The target is a bacterial CENP-V/GFA domain-containing protein.

Target sequence: MAKKHTARCACGTVTFAFDTDPDFIAVCHCLDCKKASGGEAATWFGIPEDDFTLTGGRTSAFSYVADSGQTLDRNFCPQCGARLYTSNLQSFPGLVFVQLGSLDDPSFITPKLEMYVKRRLPWVTPLDMPQFEAMPD

Starting minibinder sequence: GRLERLLEEALRRMEAEPEKHLVKTGNLFHLLRRRGDEEGLERIYRVFPEAARMTDRQFMDLMLERAAAQ

This is the structural model for those sequences.
């Protein structure tokens, strides 16, 4: 059965799919998210790990060890470099965080919150939604 | 397994400090419903009785609203 939502990297080598309509959808202004996205912020959302289905190709991962000793895996296409999803989440067990930009059709996504808002660049207008100084607890 | 241990830790943190883990509880609610974990869901209902009458989206919206009010 075809999954409801599809995603791919820029070159098309890596593809994945999922059925979840996500609820935890964030715009993050922290410096790590800026470096990871290459933009002024990153928009990502959580889906259940068991709904995530790699449908073509393989990713490479940049593994980051948090201060807690937990490893996070930032997954990208090794062919074109596109950032796709983050896995191995211990602070949000059972989820993967998908980068908005990987979606074939992102129009169903509306962010629900902004976080690390002290890092918002001066030329960026806040969205009309809850604003957090850090990751909301 | 590892996932089950992490979910149990998340439930214990929600029970011990419910106002400190609101968004994580919203995600936990979604996962427990998806897994059909009735025992885990009952533990959420004891702390947040309103969850029993909400969709996953409604509950996450509530958790975000409460977290923002802090």

The structures and binding effects described here may be plausible, but all are computed rather than measured.

## Mutant 1: V23M and R34F

Swapping in V23M and R34F is predicted to leave a far weaker binder. Both sit in binder helix 2, where V23 rests against target F24, P136 and D137, and R34 forms a salt bridge with target D50. The mutant cannot be placed reliably on the target, and the pair does not show which mutation is responsible. The starting design remains the baseline.

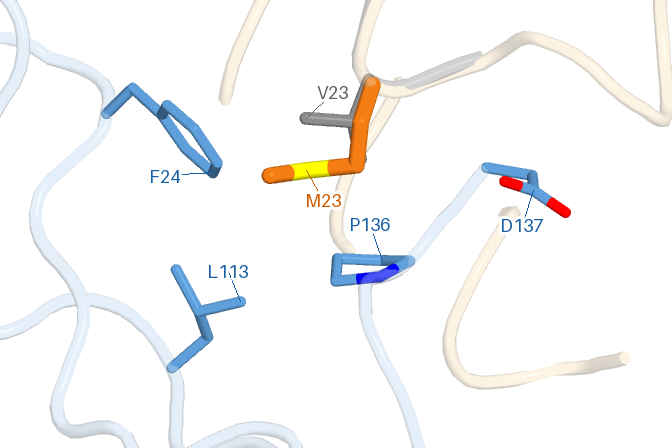
V23M overlaid on the baseline pose, with the old side chain gray, the new one orange, and target F24, L113, P136 and D137 blue. Only one of the repeated predictions is pictured each time, with dashes for its possible hydrogen bonds; a bond that most other predictions lack is treated as absent in the text.

## Mutant 2: R34V

In the predictions, R34V alone seems to hurt binding badly. The binder's arginine lies along target P48, D50 and D51, bringing positive charge to an acidic patch. Valine is short and uncharged, which probably explains why no dependable complex emerges. The mutation is dropped.

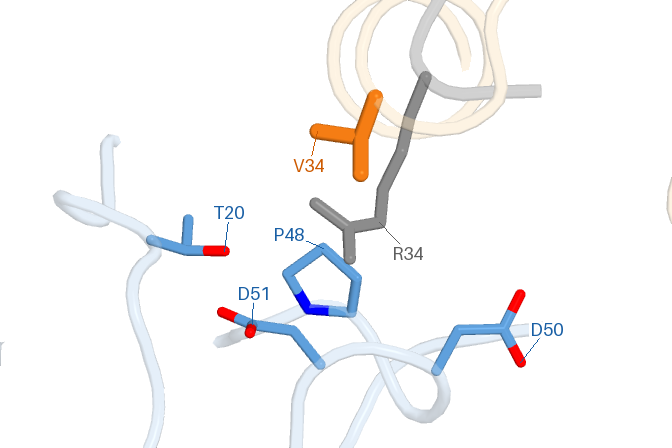
R34V beside target T20, P48, D50 and D51.

## Mutant 3: V23R

Given V23R, the model expects greatly diminished binding. The binder's valine makes nonpolar contact with target F24 and P136 while its backbone hydrogen-bonds to that of target D137. A long, charged arginine likely fits this spot poorly, and the mutant finds no clear docking position. The baseline stands.

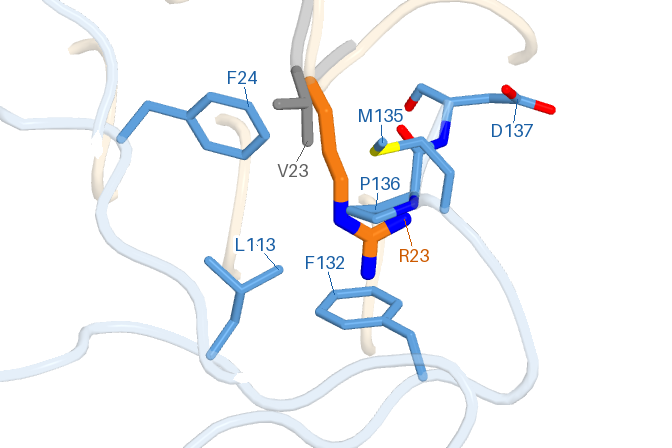
V23R overlaid on the baseline pose, among target F24, L113, F132, M135, P136 and D137.

## Mutant 4: V23N

V23N is expected to weaken binding sharply. Asparagine is close to valine in size, yet it also leaves the binder's placement uncertain. This suggests that a polar amide is a poor partner for the rings of target F24 and P136. The binder keeps V23.

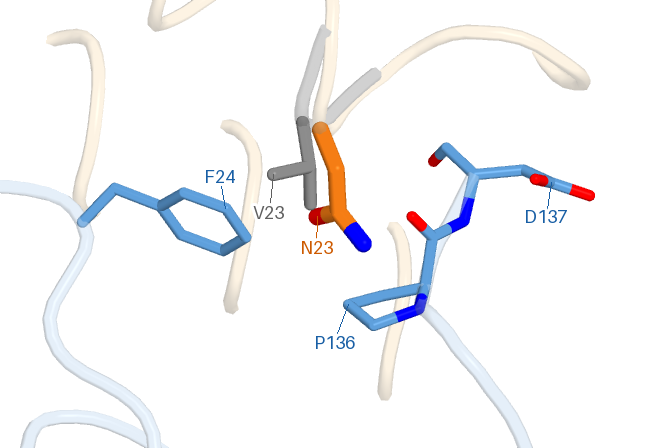
V23N superimposed on the baseline pose near target F24, P136 and D137.

## Mutant 5: K24E

In predicted binding, the K24E mutant is severely impaired. K24, in binder helix 2, leans on target S91 and F92 without forming a salt bridge. Glutamate reverses the charge and offers less hydrocarbon to lay against the aromatic ring. Either could matter, but there is no trustworthy complex to inspect. K24 stays.

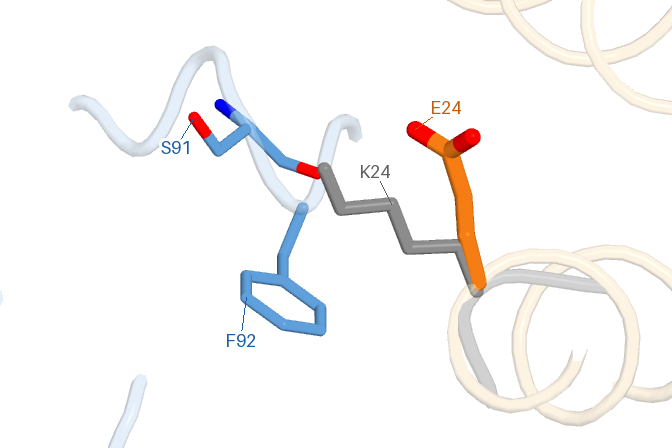
K24E superimposed on the baseline pose beside target S91 and F92.

## Mutant 6: L6Y and L7W

For L6Y with L7W, the computed verdict is roughly neutral. Both leucines, in binder helix 1, touch P93 in a target loop. Y6 keeps that contact, while W7 hydrogen-bonds to the proline's backbone. Elsewhere, binder K24 trades target F92 for D137, and binder R34 adds a salt bridge to target D51. These changes bring no clear net gain, and neither mutation is kept.

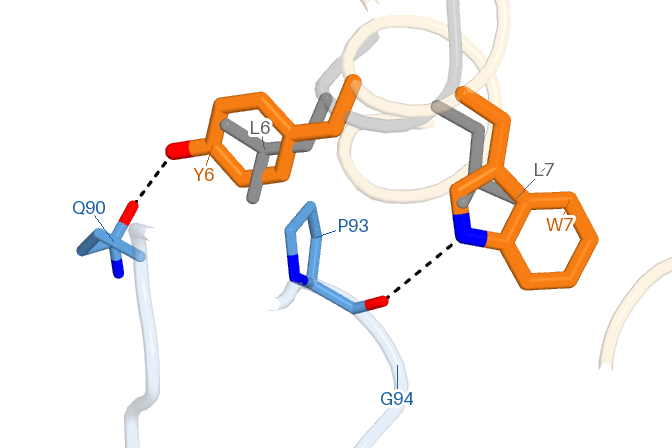
L6Y and L7W around target Q90, P93 and G94.

## Mutant 7: L64I

Swapping in L64I is predicted to make a stronger binder. In binder helix 5, leucine contacts target L113 and F132. Isoleucine holds both and also reaches target K112 and P130. It is similarly hydrophobic but branches nearer the backbone, a shape that seems to suit this surface better. This mutant becomes the baseline.

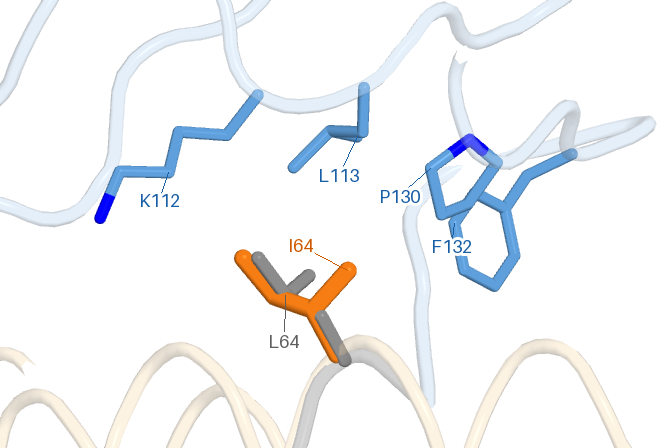
L64I with target K112, L113, P130 and F132.

## Mutant 8: L31V

As modelled, L31V seems to help binding. The smaller side chain in binder helix 2 gives up target P48 but stays against G94 and L95. Binder R2 and H30 gain hydrogen bonds to target N88 and D23, respectively. Meanwhile, binder R57 loses its salt bridge to target D23, and binder I64 leaves target K112. Trimming the side chain may let the binder settle differently. L31V joins L64I in the baseline.

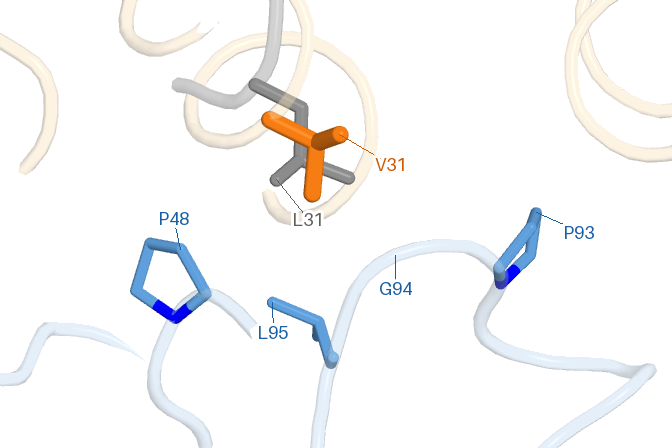
L31V beside target P48, P93, G94 and L95.

## Mutant 9: K24T

With K24T, the model expects much poorer binding. In the current baseline, binder K24 lies against target F92. Threonine may be too short to replace it and is less favorable in a helix. No convincing complex forms, even though no negative charge is introduced. The baseline is unchanged.

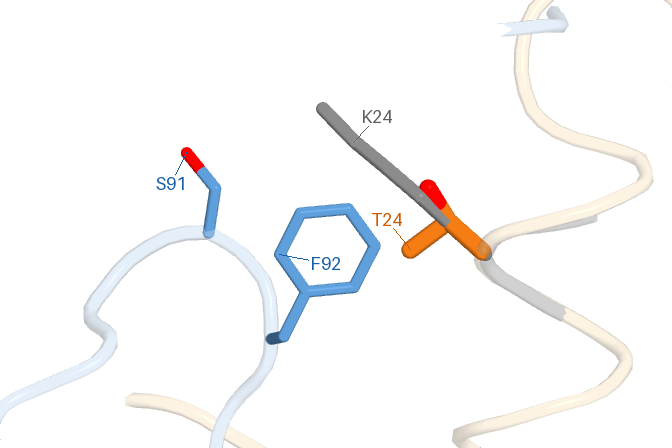
K24T overlaid on the baseline pose near target S91 and F92.

## Mutant 10: V23I and R57A

V23I with R57A is expected to leave binding about as it is. Binder I23 preserves the packing against target F24 and P136, though not the backbone hydrogen bond to D137. In binder helix 5, R57 hydrogen-bonds to the backbone of target P22 but sits near the like-charged target K112. Alanine removes both interactions and only grazes target D23. Gains and losses may cancel, and neither mutation is carried forward.

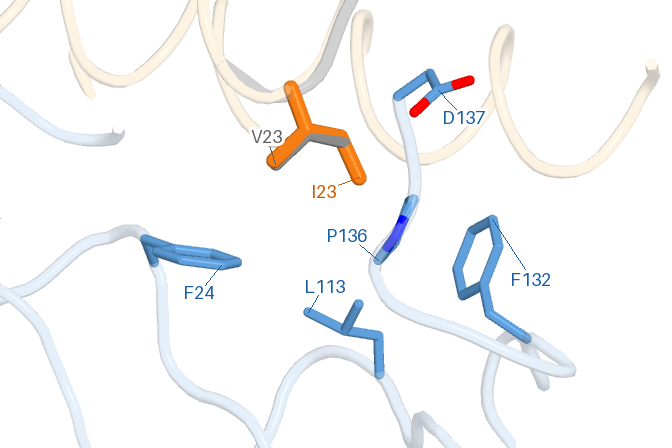
V23I among target F24, L113, F132, P136 and D137.

## Mutant 11: E65L

Binding-wise, the E65L mutant is predicted to be heavily impaired. Neither side chain makes a lasting target contact from this position in binder helix 5. The binder nevertheless shifts on the target, and its R34 moves away from the like-charged target K3. The contacts do not explain the result. E65 stays.

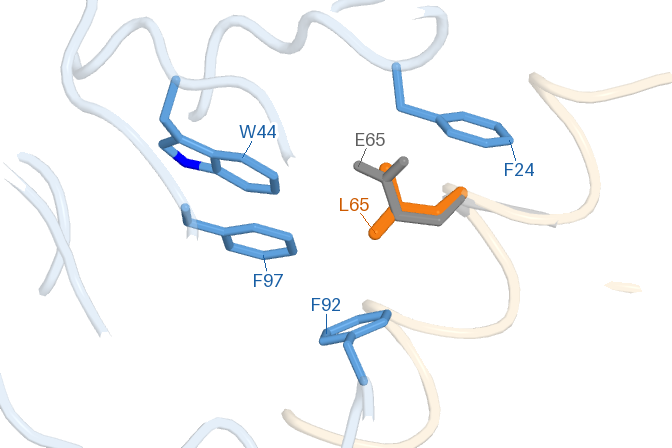
E65L, with the old binder overlaid on the new pose and target F24, W44, F92 and F97 drawn.

## Mutant 12: L22S and K24D

The computed verdict on L22S with K24D is strongly detrimental. L22, in binder helix 2, shares a backbone hydrogen bond with target D137, whereas serine hardly meets that residue. Binder D24 only brushes target S91 and F92, and binder I64 loses target F132 while regaining K112. A looser hold by helix 2 is a plausible cause, though the mutations' effects cannot be separated. Both are dropped.

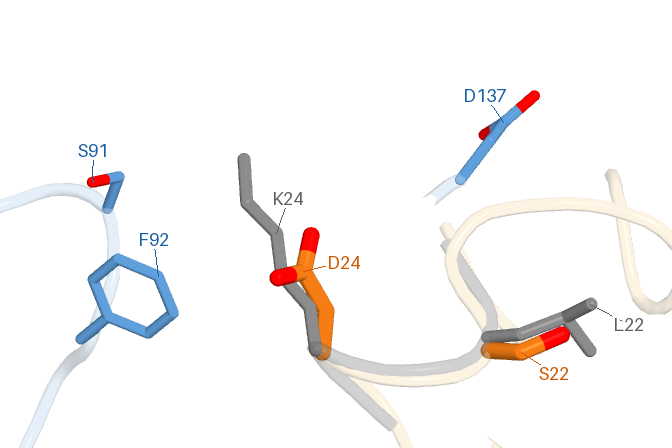
L22S and K24D near target S91, F92 and D137.

## Mutant 13: V23S

Swapping in V23S is predicted to leave the binder much weaker, with no reliable placement on the target. Serine is smaller and more polar than valine, so it probably cannot supply the nonpolar contact with target F24 and P136 that both valine and isoleucine provide. The baseline keeps V23.

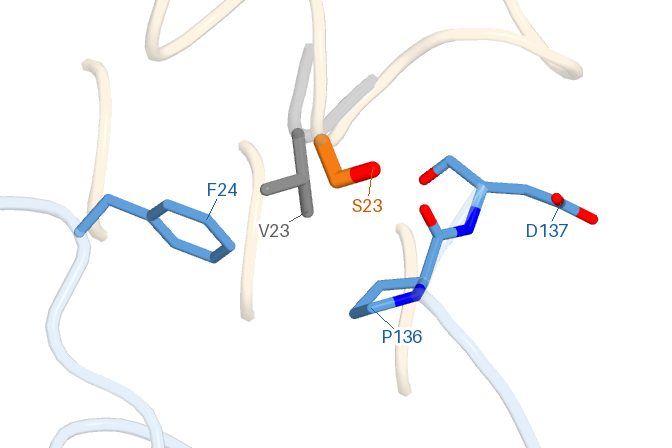
V23S overlaid on the baseline pose beside target F24, P136 and D137.

## Mutant 14: I64Y

In the predictions, I64Y seems to hurt binding greatly. Binder I64 nestles against target L113, P130 and F132, while the tyrosine mutant has no well-defined bound position. Since leucine and isoleucine both fit, the larger ring and its polar hydroxyl may be hard to accommodate. I64 stays.

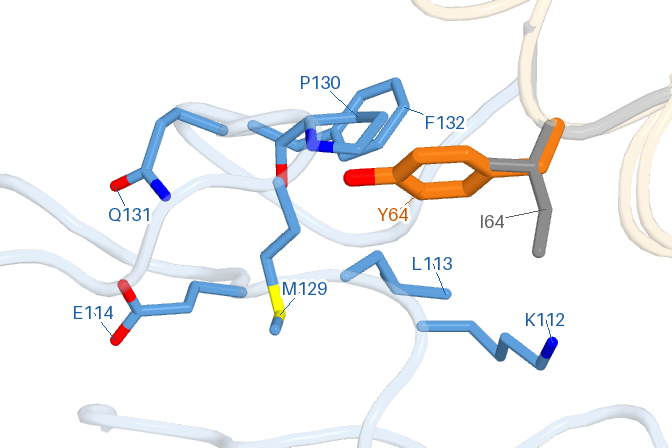
I64Y superimposed on the baseline pose, with target residues including K112, L113, P130 and F132.

## Mutant 15: D56T and R57A

Given D56T and R57A, the model expects improved binding. Binder helix 5 previously holds D56 near the acidic target D23, and R57 near the basic target K112. Both like-charge pairings disappear, and T56 and the backbone of A57 now hydrogen-bond to target D23. Binder N27 also gains contact with target F92.

Exchanging repulsion for hydrogen bonds is the likely benefit. Neither mutation is tested alone, so the credit belongs to the pair, and both enter the baseline.

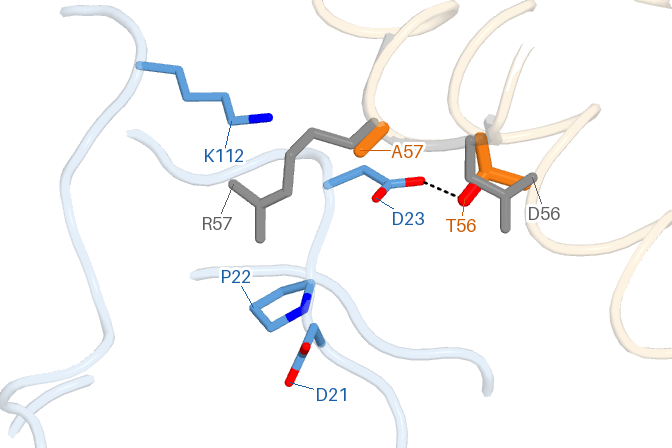
D56T and R57A beside target D21, P22, D23 and K112.

## Mutant 16: L22R and K24R

L22R with K24R is expected to weaken binding substantially. Binder R24 still lies against target F92, but R22 lacks leucine's backbone hydrogen bond to target D137, which now bonds to binder H21. Farther away, binder T56 and A57 lose their hydrogen bonds to target D23, binder M60 leaves target F24, and binder R34 approaches the like-charged target K3. The disturbance appears to spread across the interface and cannot be assigned to either mutation. Neither is kept.

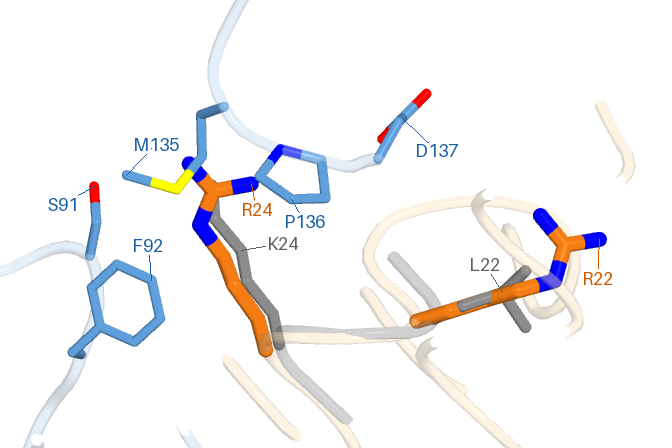
L22R and K24R with target S91, F92, M135, P136 and D137.

## Final design and target preferences

Mutant 15 is the best of the series. It carries L31V, D56T, R57A and L64I, and its predicted binding is far better than that of the starting design.

Final sequence: GRLERLLEEALRRMEAEPEKHLVKTGNLFHVLRRRGDEEGLERIYRVFPEAARMTTAQFMDLMIERAAAQ

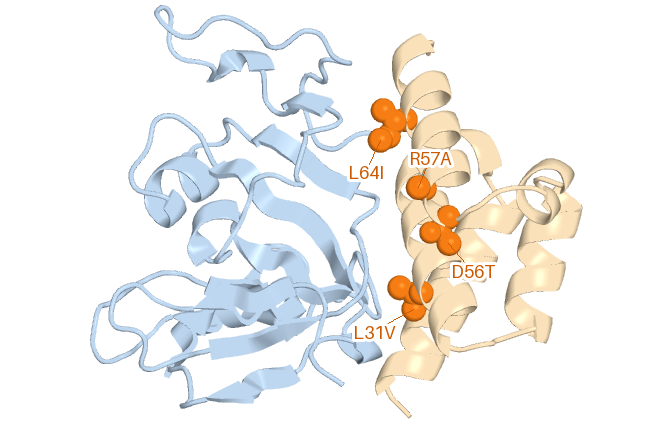
The final complex, with the target pale blue, the binder pale orange, and side chains that differ from the start as orange spheres.

Binder helices 2 and 5 carry most of the modelled interface, while the leucines of helix 1 cover target P93. The predictions favor compact, branched hydrophobic side chains: valine at binder position 23 against target F24 and P136, valine at 31 against target G94 and L95, and isoleucine at 64 against target L113, P130 and F132. Isoleucine also appears tolerated at 23, at least alongside R57A.

Around these contacts, the predictions favor complementary charge and polarity. Binder R34 and R35 pair with target D51 and D50, binder D61 pairs with target K112, and the uncharged T56 and A57 offer hydrogen bonds to target D23. Lysine remains the preferred residue at binder position 24, beside target F92.

The predictions argue against polar or charged side chains at binder position 23, glutamate or threonine at 24, valine at 34, tyrosine at 64 and the tested double mutations at 22 and 24. They also favor keeping binder E65 over leucine, even though it makes no steady contact with the target.